# Mutating a nanobody against a DUF1636 protein

The target is a DUF1636 domain-containing protein from Rhodospirillales.

Target sequence: MTHTLFVCTTCKRGPTEAPLGPGLIDDLADAGLPADFQVIGTACMSNCTRPLSVALSAPGKATYMLAEIDPAEDRAALVELAQIYAAKPDGQTKLLERPKAIRRKIIGRIPAQPS

Starting nanobody, numbered sequentially: EVQLLESGGGLVQAGDSLRLSCAASGRTSDIEVMGWFRQAPGKEREFVAAIWWDVGYTYYADSVKGRFTISRDNAKNTVYLQMNSLKPEDTAIYYCAARDRYYTGRSDRPSGYNYWGQGTQVTVSS

Modelled complex:
Amino acid sequence: MTHTLFVCTTCKRGPTEAPLGPGLIDDLADAGLPADFQVIGTACMSNCTRPLSVALSAPGKATYMLAEIDPAEDRAALVELAQIYAAKPDGQTKLLERPKAIRRKIIGRIPAQPS
Amino acid sequence: EVQLLESGGGLVQAGDSLRLSCAASGRTSDIEVMGWFRQAPGKEREFVAAIWWDVGYTYYADSVKGRFTISRDNAKNTVYLQMNSLKPEDTAIYYCAARDRYYTGRSDRPSGYNYWGQGTQVTVSS
């Protein structure tokens, strides 16, 4: 089973600013994500007014959408969330299990598709 | 299954310009990043420049900033390296590299790329 952390490659804080995603994707390569996690850059996840958008997904697990991720300040919390998510059979996390820095940044949850 | 073919290398004098090309073929729709690396005799392969395919974001090694420009041509699936104000220390074999979106690694390191071209020689005489 492959877990995926999607990172928006086009999100910017302003029209003349560098995109936020590329640096995060590179930095996550060495950040200690769980085995079987991959990081996939993807164009626009329809959350352009709240950069940086990130999503966490796996087959048979709930999908979490996150917004307003700071590539430097939130990176460790993203890795911690990924570790918790991978350990859950259905990917569901309780509020207090989630790293404090990103609790308010989860903006949506899509239930796992029925098998 | 991405194939990369470099061209445009040669012998030039210091101060000259040269343009390298790298044509990509195969499953190019999955390419995330393309980059240029170079290797001088007796040295390790070093980062030169990278371009993130979809967004067009570029960045450069400090040693080439202001002199080299990486760009892409979407219609030809080709990236370019425009090298201006060439110096003898730019002499190297230049390699094109690509990473698909399923490959994990840093874009400023050779280990961050899973497809490589054969290289093209650039020689800058004083």
């Amino acid at each position: 089973m492959t877990h995926t952390l999607f990172v928006c490659t086009t999100c910017k804080r302003g029209p003349t600013e560098a995109p936020l995603g590329p640096g995060l994707i590179d930095d996550l390569a060495d950040a200690g994500l769980p085995a079987d996690f991959q990081v996939i850059g993807t164009a626009c996840m329809s959350n352009c007014t709240r950069p940086l958008s990130v999503a966490l997904s796996a087959p048979g697990k709930a999908t979490y959408m996150l917004a307003e991720i700071d590539p430097a300040e939130d990176r460790a919390a993203l890795v911690e969330l990924a570790q918790i998510y991978a350990a859950k059979p259905d990917g569901q996390t309780k509020l207090l299990e989630r790293p404090k820095a990103i609790r308010r940044k989860i903006i949506g949850r899509i239930p796992a598709q029925p098998s | 299954e991405v194939q990369l073919l470099e061209s445009g290398g040669g012998l030039v004098q210091a101060g000259d310009s040269l343009r390298l090309s790298c044509a990509a073929s195969g499953r190019t729709s999955d390419i995330e990043v393309m980059g240029w690396f170079r290797q001088a005799p007796g040295k390790e392969r070093e980062f030169v420049a990278a371009i993130w395919w979809d967004v067009g974001y570029t960045y450069y090694a400090d040693s080439v900033k202001g002199r080299f420009t990486i760009s892409r041509d979407n219609a030809k699936n080709t990236v370019y390296l425009q090298m201006n104000s060439l110096k003898p220390e730019d002499t190297a074999i230049y390699y094109c590299a690509a990473r698909d979106r399923y490959y994990t690694g840093r874009s400023d390191r050779p280990s961050g790329y899973n497809y490589w071209g054969q290289g093209t020689q650039v020689t800058v005489s004083s």

All structures and changes in binding described here are computed, not measured.

## 1. W52I+R106K+D108R

The binder's W52 rests against the target's P22, I25 and D26. Its R106 lies against target D26 and forms a salt bridge with D27, while its D108 grazes D26. How does this mutant compare with the starting design, our baseline?

Predicted affinity falls sharply, and no reliable pose emerges. Isoleucine may cover too little of the target's helix, and lysine keeps arginine's charge without its flat, hydrogen-bonding tip. The baseline stays.

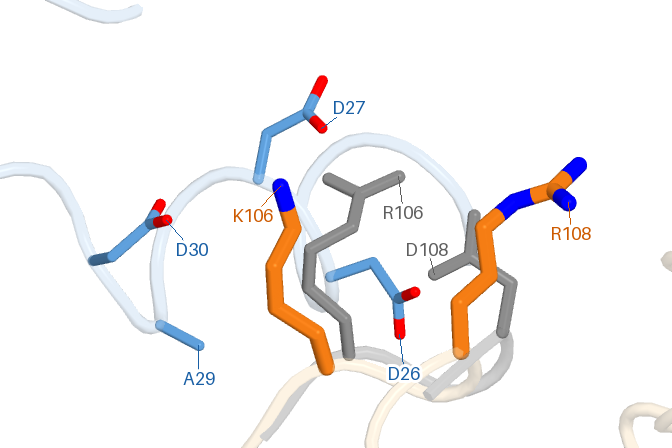
R106K and D108R near target D26, D27 and D30, with old side chains gray, new ones orange and target residues blue. Here and below, any dashes link polar atoms that lie close in one sampled model; the description keeps to bonds found in a majority of the models.

## 2. W52I+G105V+R106I

What if W52I comes with isoleucine at 106 and valine in place of G105, which brushes the target's D26 and A29?

The modelled interaction gets much weaker, and the placement is uncertain. Isoleucine cannot form a salt bridge, and valine may restrict the CDR3 backbone. The mutant is dropped.

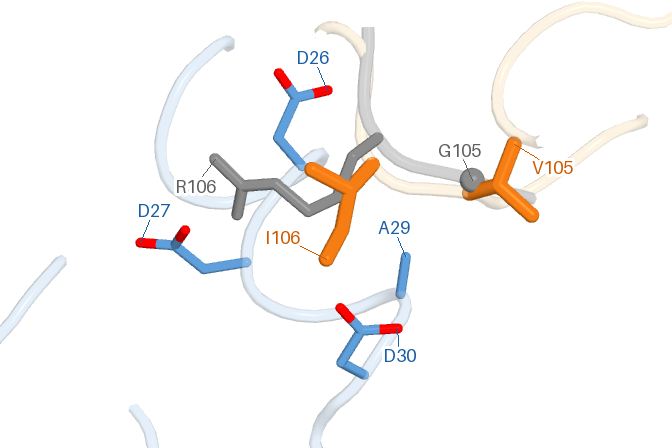
R106I and G105V overlaid on the baseline pose, near target D26, D27 and A29.

## 3. E32D+Y102N+R106L

The binder's E32 skims the target's I25 and G41, Y102 leans on target I40, and R106 pairs with target D27. Will smaller residues serve?

Predicted affinity drops steeply, without a dependable pose, so the baseline holds. Losing the charge at 106 is a plausible cause, though the other mutations may contribute.

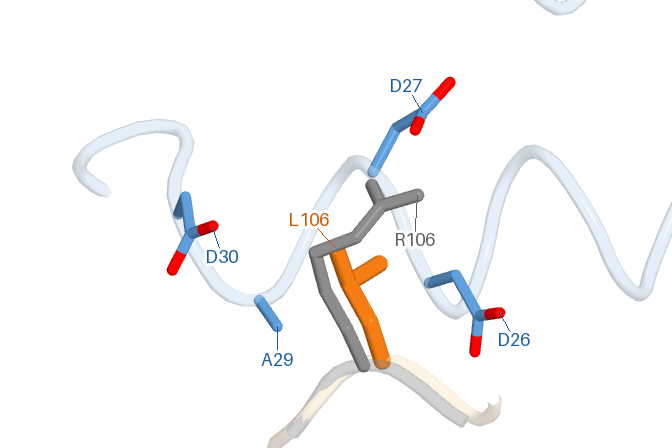
R106L overlaid on the baseline pose, near target D26, D27 and D30.

## 4. R101A+S107V+D108H

R101 lies against the target's I40 and hydrogen-bonds to its G41 backbone. S107 bonds to target D26 through both backbone and side chain, and D108 just reaches that aspartate. What follows from replacing all three?

The modelled interaction is far weaker, its geometry unsettled, and the mutant is discarded. Valine lacks serine's hydroxyl, and alanine is probably too short to cover target I40.

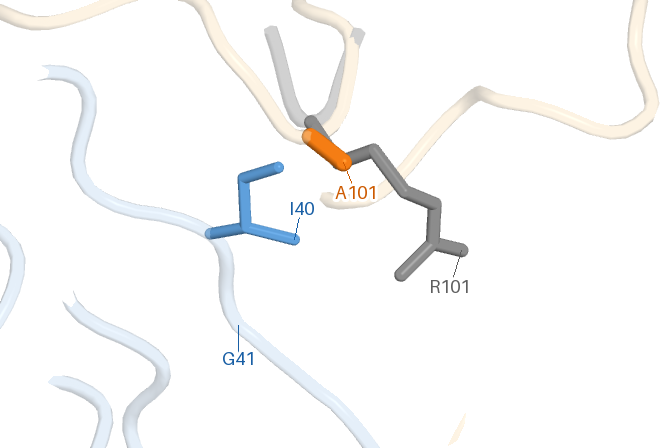
R101A overlaid on the baseline pose, beside target I40 and G41.

## 5. Y59W+Y102R+S107M

Y59 and S107 both hydrogen-bond to the target's D26, while Y102 touches its I40. How do tryptophan, arginine and methionine fare?

Predicted affinity falls a long way, with no trustworthy pose, and nothing is kept. Methionine offers the aspartate no hydroxyl, and it or the tryptophan may crowd the site.

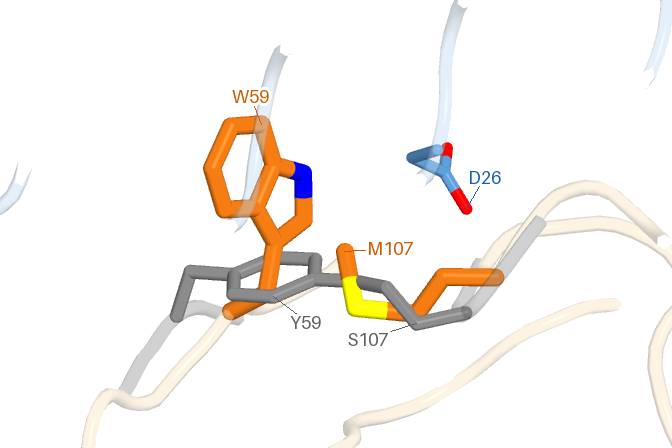
S107M and Y59W around target D26.

## 6. V55D+S107A

V55 sits against T10 and P19 in the target's loops, and S107 bonds to target D26. What do aspartate and alanine do here?

They weaken the modelled interaction greatly and leave the pose in doubt. Alanine is small, so lost hydrogen bonding seems likelier than crowding at 107. Burying a charge against the target's proline could also be costly. We keep the baseline.

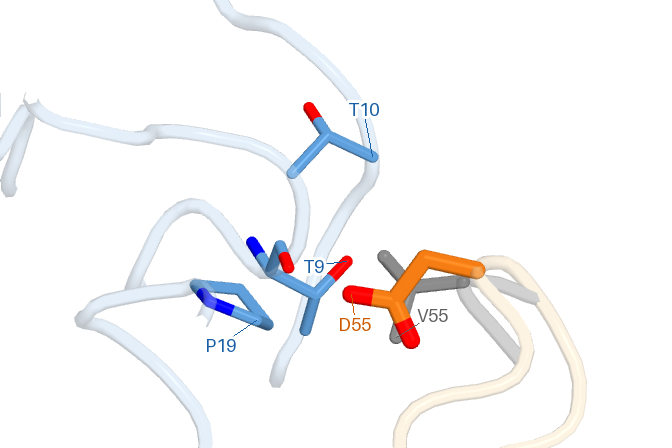
V55D overlaid on the baseline pose, near target T9, T10 and P19.

## 7. R101Y+Y102V+G105K

R101 and Y102 both meet the target's I40, with R101 also bonding to G41. The binder's G105 only brushes the target helix. What happens when this stretch of CDR3 is rewritten?

Down goes predicted affinity, by a wide margin and with no convincing pose. A ring may fit poorly at 101, or lysine may need room that glycine left free. None of these mutations carries forward.

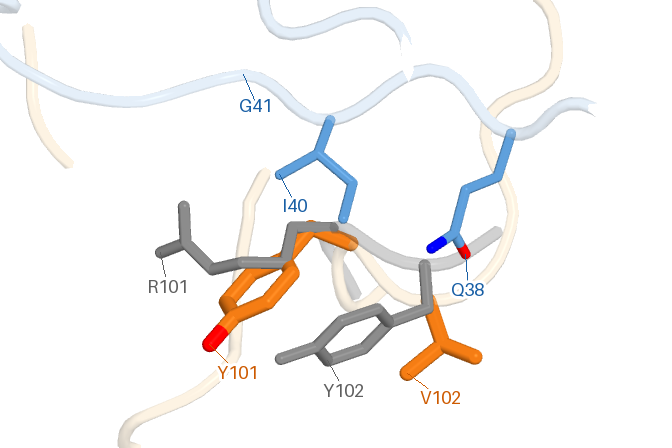
R101Y and Y102V beside target Q38, I40 and G41.

## 8. Y102R+R106Y+S107I

Y102 contacts the target's I40, R106 its D26 and D27, and S107 its D26. What if the arginine shifts to 102, with tyrosine and isoleucine facing the helix?

The modelled interaction becomes much weaker and cannot be placed reliably, so the baseline remains. Removing the charge at 106 and the hydroxyl at 107 probably leaves the target's aspartates short of partners.

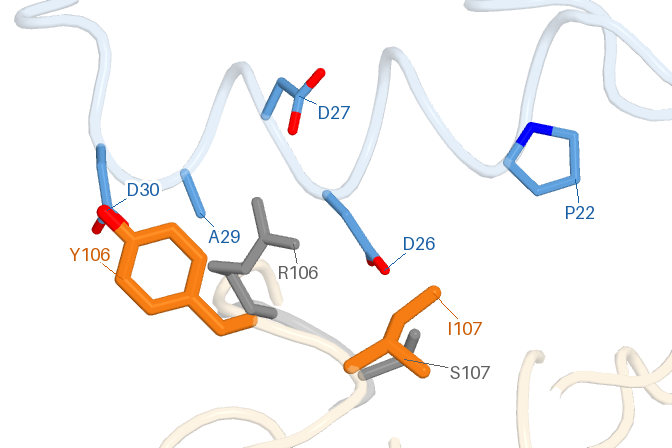
R106Y and S107I overlaid on the baseline pose, near target D26, D27 and D30.

## 9. Y59L+R101I+T104L

Y59 hydrogen-bonds to the target's D26, R101 meets its I40 and G41, and T104 rests on its A29. How does the interface take three aliphatic replacements?

Predicted affinity rises, and this mutant becomes the baseline. L59 makes no lasting contact, and I101 keeps target I40 but gives up the G41 bond. L104 now spans A29 on the target's helix and V39 on its strand. The binder's V55 also trades target P19 for T9. Better nonpolar packing plausibly outweighs the lost hydrogen bonds, though no mutation can be credited alone.

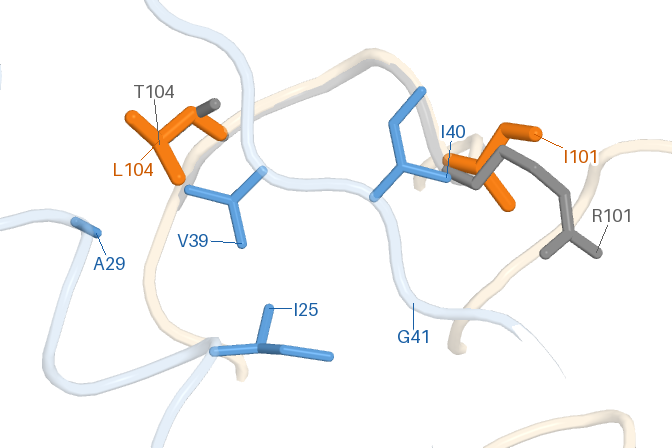
R101I and T104L near target A29, V39, I40 and G41.

## 10. V55Q+Y57L+R99H

V55 now touches the target's T9 and T10, Y57 covers its A18, P19 and P22, and R99 forms a salt bridge with its D26. Where do glutamine, leucine and histidine take us?

The modelled interaction gets far weaker, with no credible pose, and the mutant is set aside. A polar amide at 55 and the missing ring at 57 may both spoil packing against the target's loops.

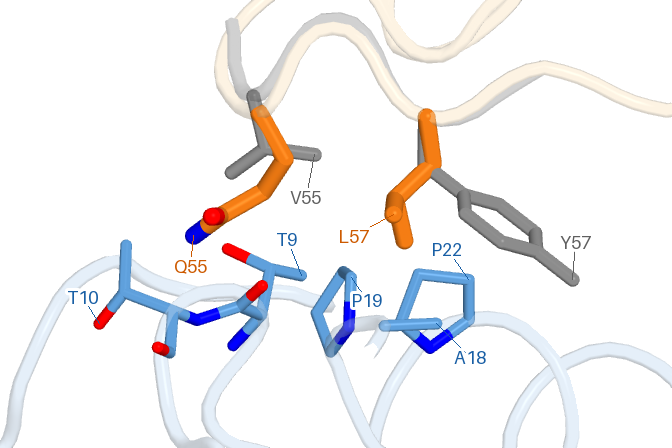
V55Q and Y57L overlaid on the baseline pose, near target T10, P19 and P22.

## 11. V55I+R99K

Take V55 again, against the target's T9 and T10, and R99, paired with its D26. What comes of two conservative mutations?

The modelled interaction gets stronger, giving a new baseline. I55 contacts target T9 and P19, while K99 loses the salt bridge and only grazes target I25. The binder's R106 gains target D30, Y57 loses target A18, and D108 sits close to the like-charged target D26. Isoleucine's extra carbon may fill the loop site better, but these mixed changes do not fully explain the gain.

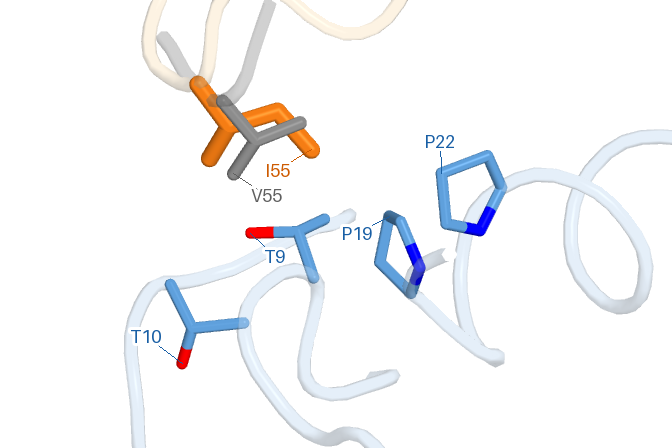
V55I among target T9, T10, P19 and P22.

## 12. S107P+N114D

S107 still bonds to the target's D26, whereas N114 has no regular contact with the target. What do proline and aspartate bring?

Predicted affinity plunges, and the pose is unreliable. Proline has neither a hydroxyl nor a backbone NH, so it cannot donate a hydrogen bond to the aspartate. The baseline stands.

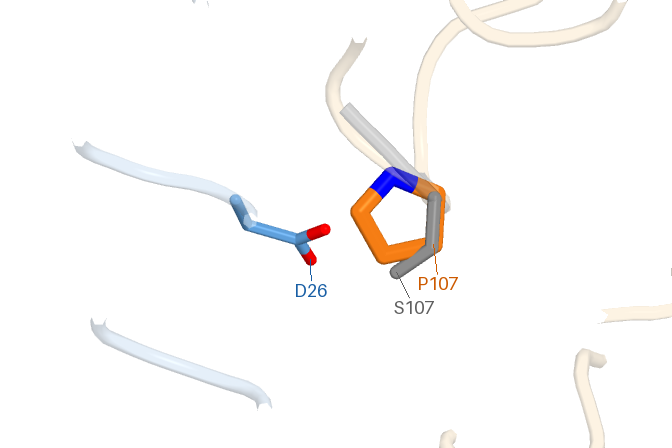
S107P overlaid on the baseline pose, beside target D26.

## 13. W52Y+I55N

In CDR2, W52 lies on the target's P22 and I25, and I55 on its T9 and P19. How does a different ring, paired with an amide, perform?

The modelled interaction is much weaker, with no settled placement, and neither mutation is retained. Both residues are more polar than those they replace, which probably suits these largely nonpolar surfaces poorly.

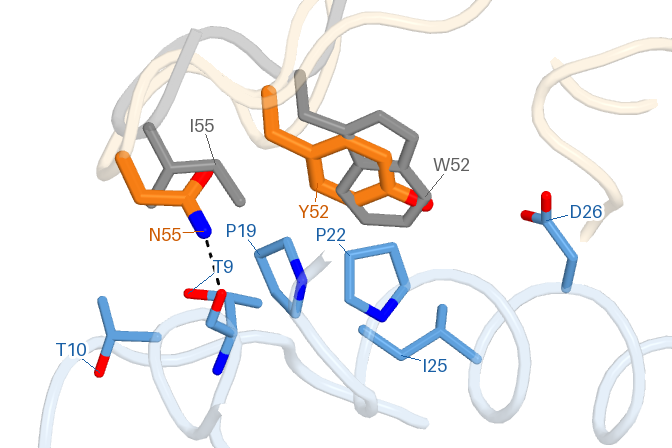
I55N and W52Y near target T9, P19, P22 and I25.

## 14. M34R+T58P+Y102R

Neither M34 nor T58 touches the target consistently, and Y102 leans on its I40. Which way does this combination go?

Predicted affinity rises, and the mutant takes over as baseline. R102 lies against target Q38 instead of I40, and the binder's Y57 regains target A18. R34 and P58 stay out of steady contact, so any effect of theirs is probably indirect. Y102R also appeared in mutants 5 and 8, which suggests that its companions, including the S107 mutations, drove those losses.

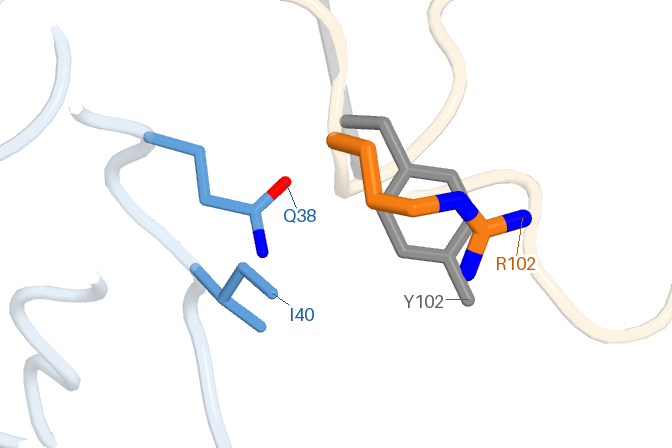
Y102R beside target Q38 and I40.

## 15. W52N+S107Y

W52 covers the target's P22 and I25, and S107 bonds to its D26. What if 52 shrinks while 107 grows but keeps a hydroxyl?

A large fall in predicted affinity follows, without a reliable pose, and the baseline is unchanged. Asparagine offers little nonpolar surface, and tyrosine probably holds its hydroxyl too far out to stand in for serine.

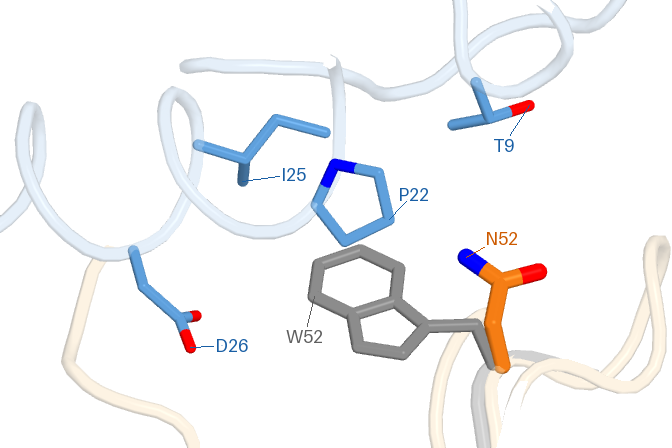
W52N overlaid on the baseline pose, near target P22, I25 and D26.

## 16. I55H+I101F+R106N

I55 meets the target's T9 and P19, I101 its I40, and R106 its D26, D27 and D30. What is the effect of two rings and an amide?

The modelled interaction weakens severely and its geometry is doubtful, so the mutant is dropped. Rings may fit badly where isoleucines sat, and asparagine lacks arginine's reach and charge.

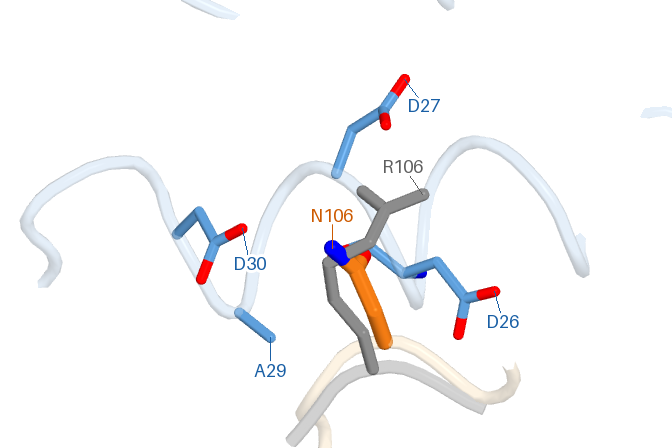
R106N overlaid on the baseline pose, near target D26, D27 and D30.

## 17. G105D+R106S+S107R

G105 brushes the target's D26 and A29, R106 pairs with its D27, and S107 bonds to its D26. What if serine and arginine swap places, with an aspartate before them?

Predicted affinity ends up far lower, with no dependable pose, and the baseline is kept. The added negative charge may repel the acidic helix, and the swapped residues probably miss their partners.

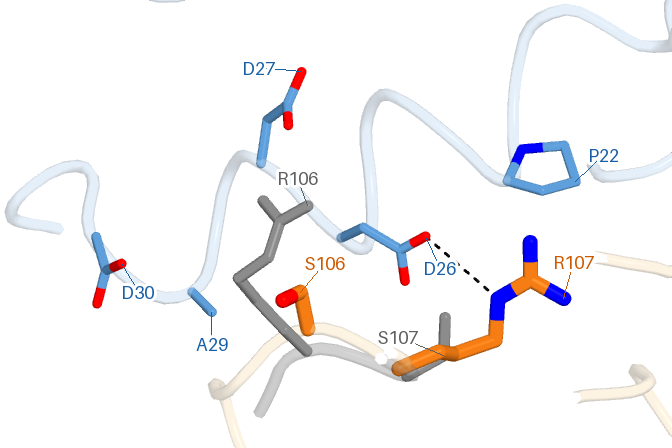
R106S and S107R near target D26, D27 and D30.

## What does this target want?

The best design is mutant 14, carrying M34R+V55I+T58P+Y59L+R99K+R101I+Y102R+T104L. Its predicted affinity is far above the starting design's, and its interface is modelled with confidence.

Final nanobody: EVQLLESGGGLVQAGDSLRLSCAASGRTSDIEVRGWFRQAPGKEREFVAAIWWDIGYPLYADSVKGRFTISRDNAKNTVYLQMNSLKPEDTAIYYCAAKDIRYLGRSDRPSGYNYWGQGTQVTVSS

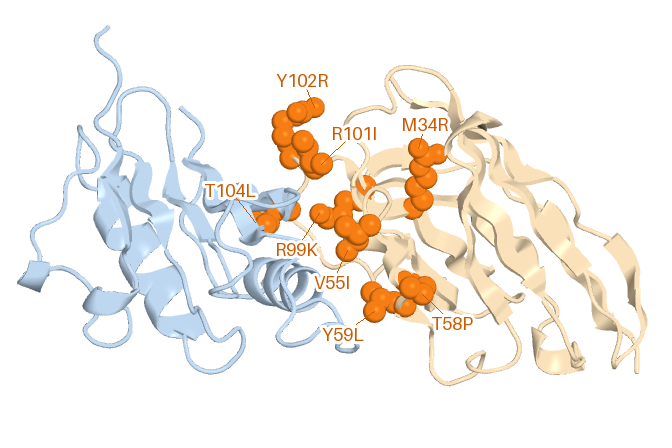
The final complex, with the target pale blue, the binder pale orange and side chains that differ from the start as orange spheres.

The predictions favor polar partners for the target's acidic helix. The binder's S107 hydrogen-bonds to target D26, while its R106 and R109 form salt bridges with target D27 and D30. Every mutant altering 106 or 107 did far worse, though each carried other mutations. Not every polar contact seems necessary, since improved mutants gave up those at 59, 99 and 101.

Around that core, the predictions favor nonpolar packing: binder W52 on target P22 and I25, Y57 on target A18, P19 and P22, and I55 on target T9 and P19. Along the target's strand, they favor binder I101 against I40 and L104 across V39 and the helix's A29, and they accommodate R102 against Q38.

They argue against replacing binder W52, G105, R106 or S107, against polar residues at 55, and against alanine or rings at 101. Because mutations always came in groups, these preferences remain inferences.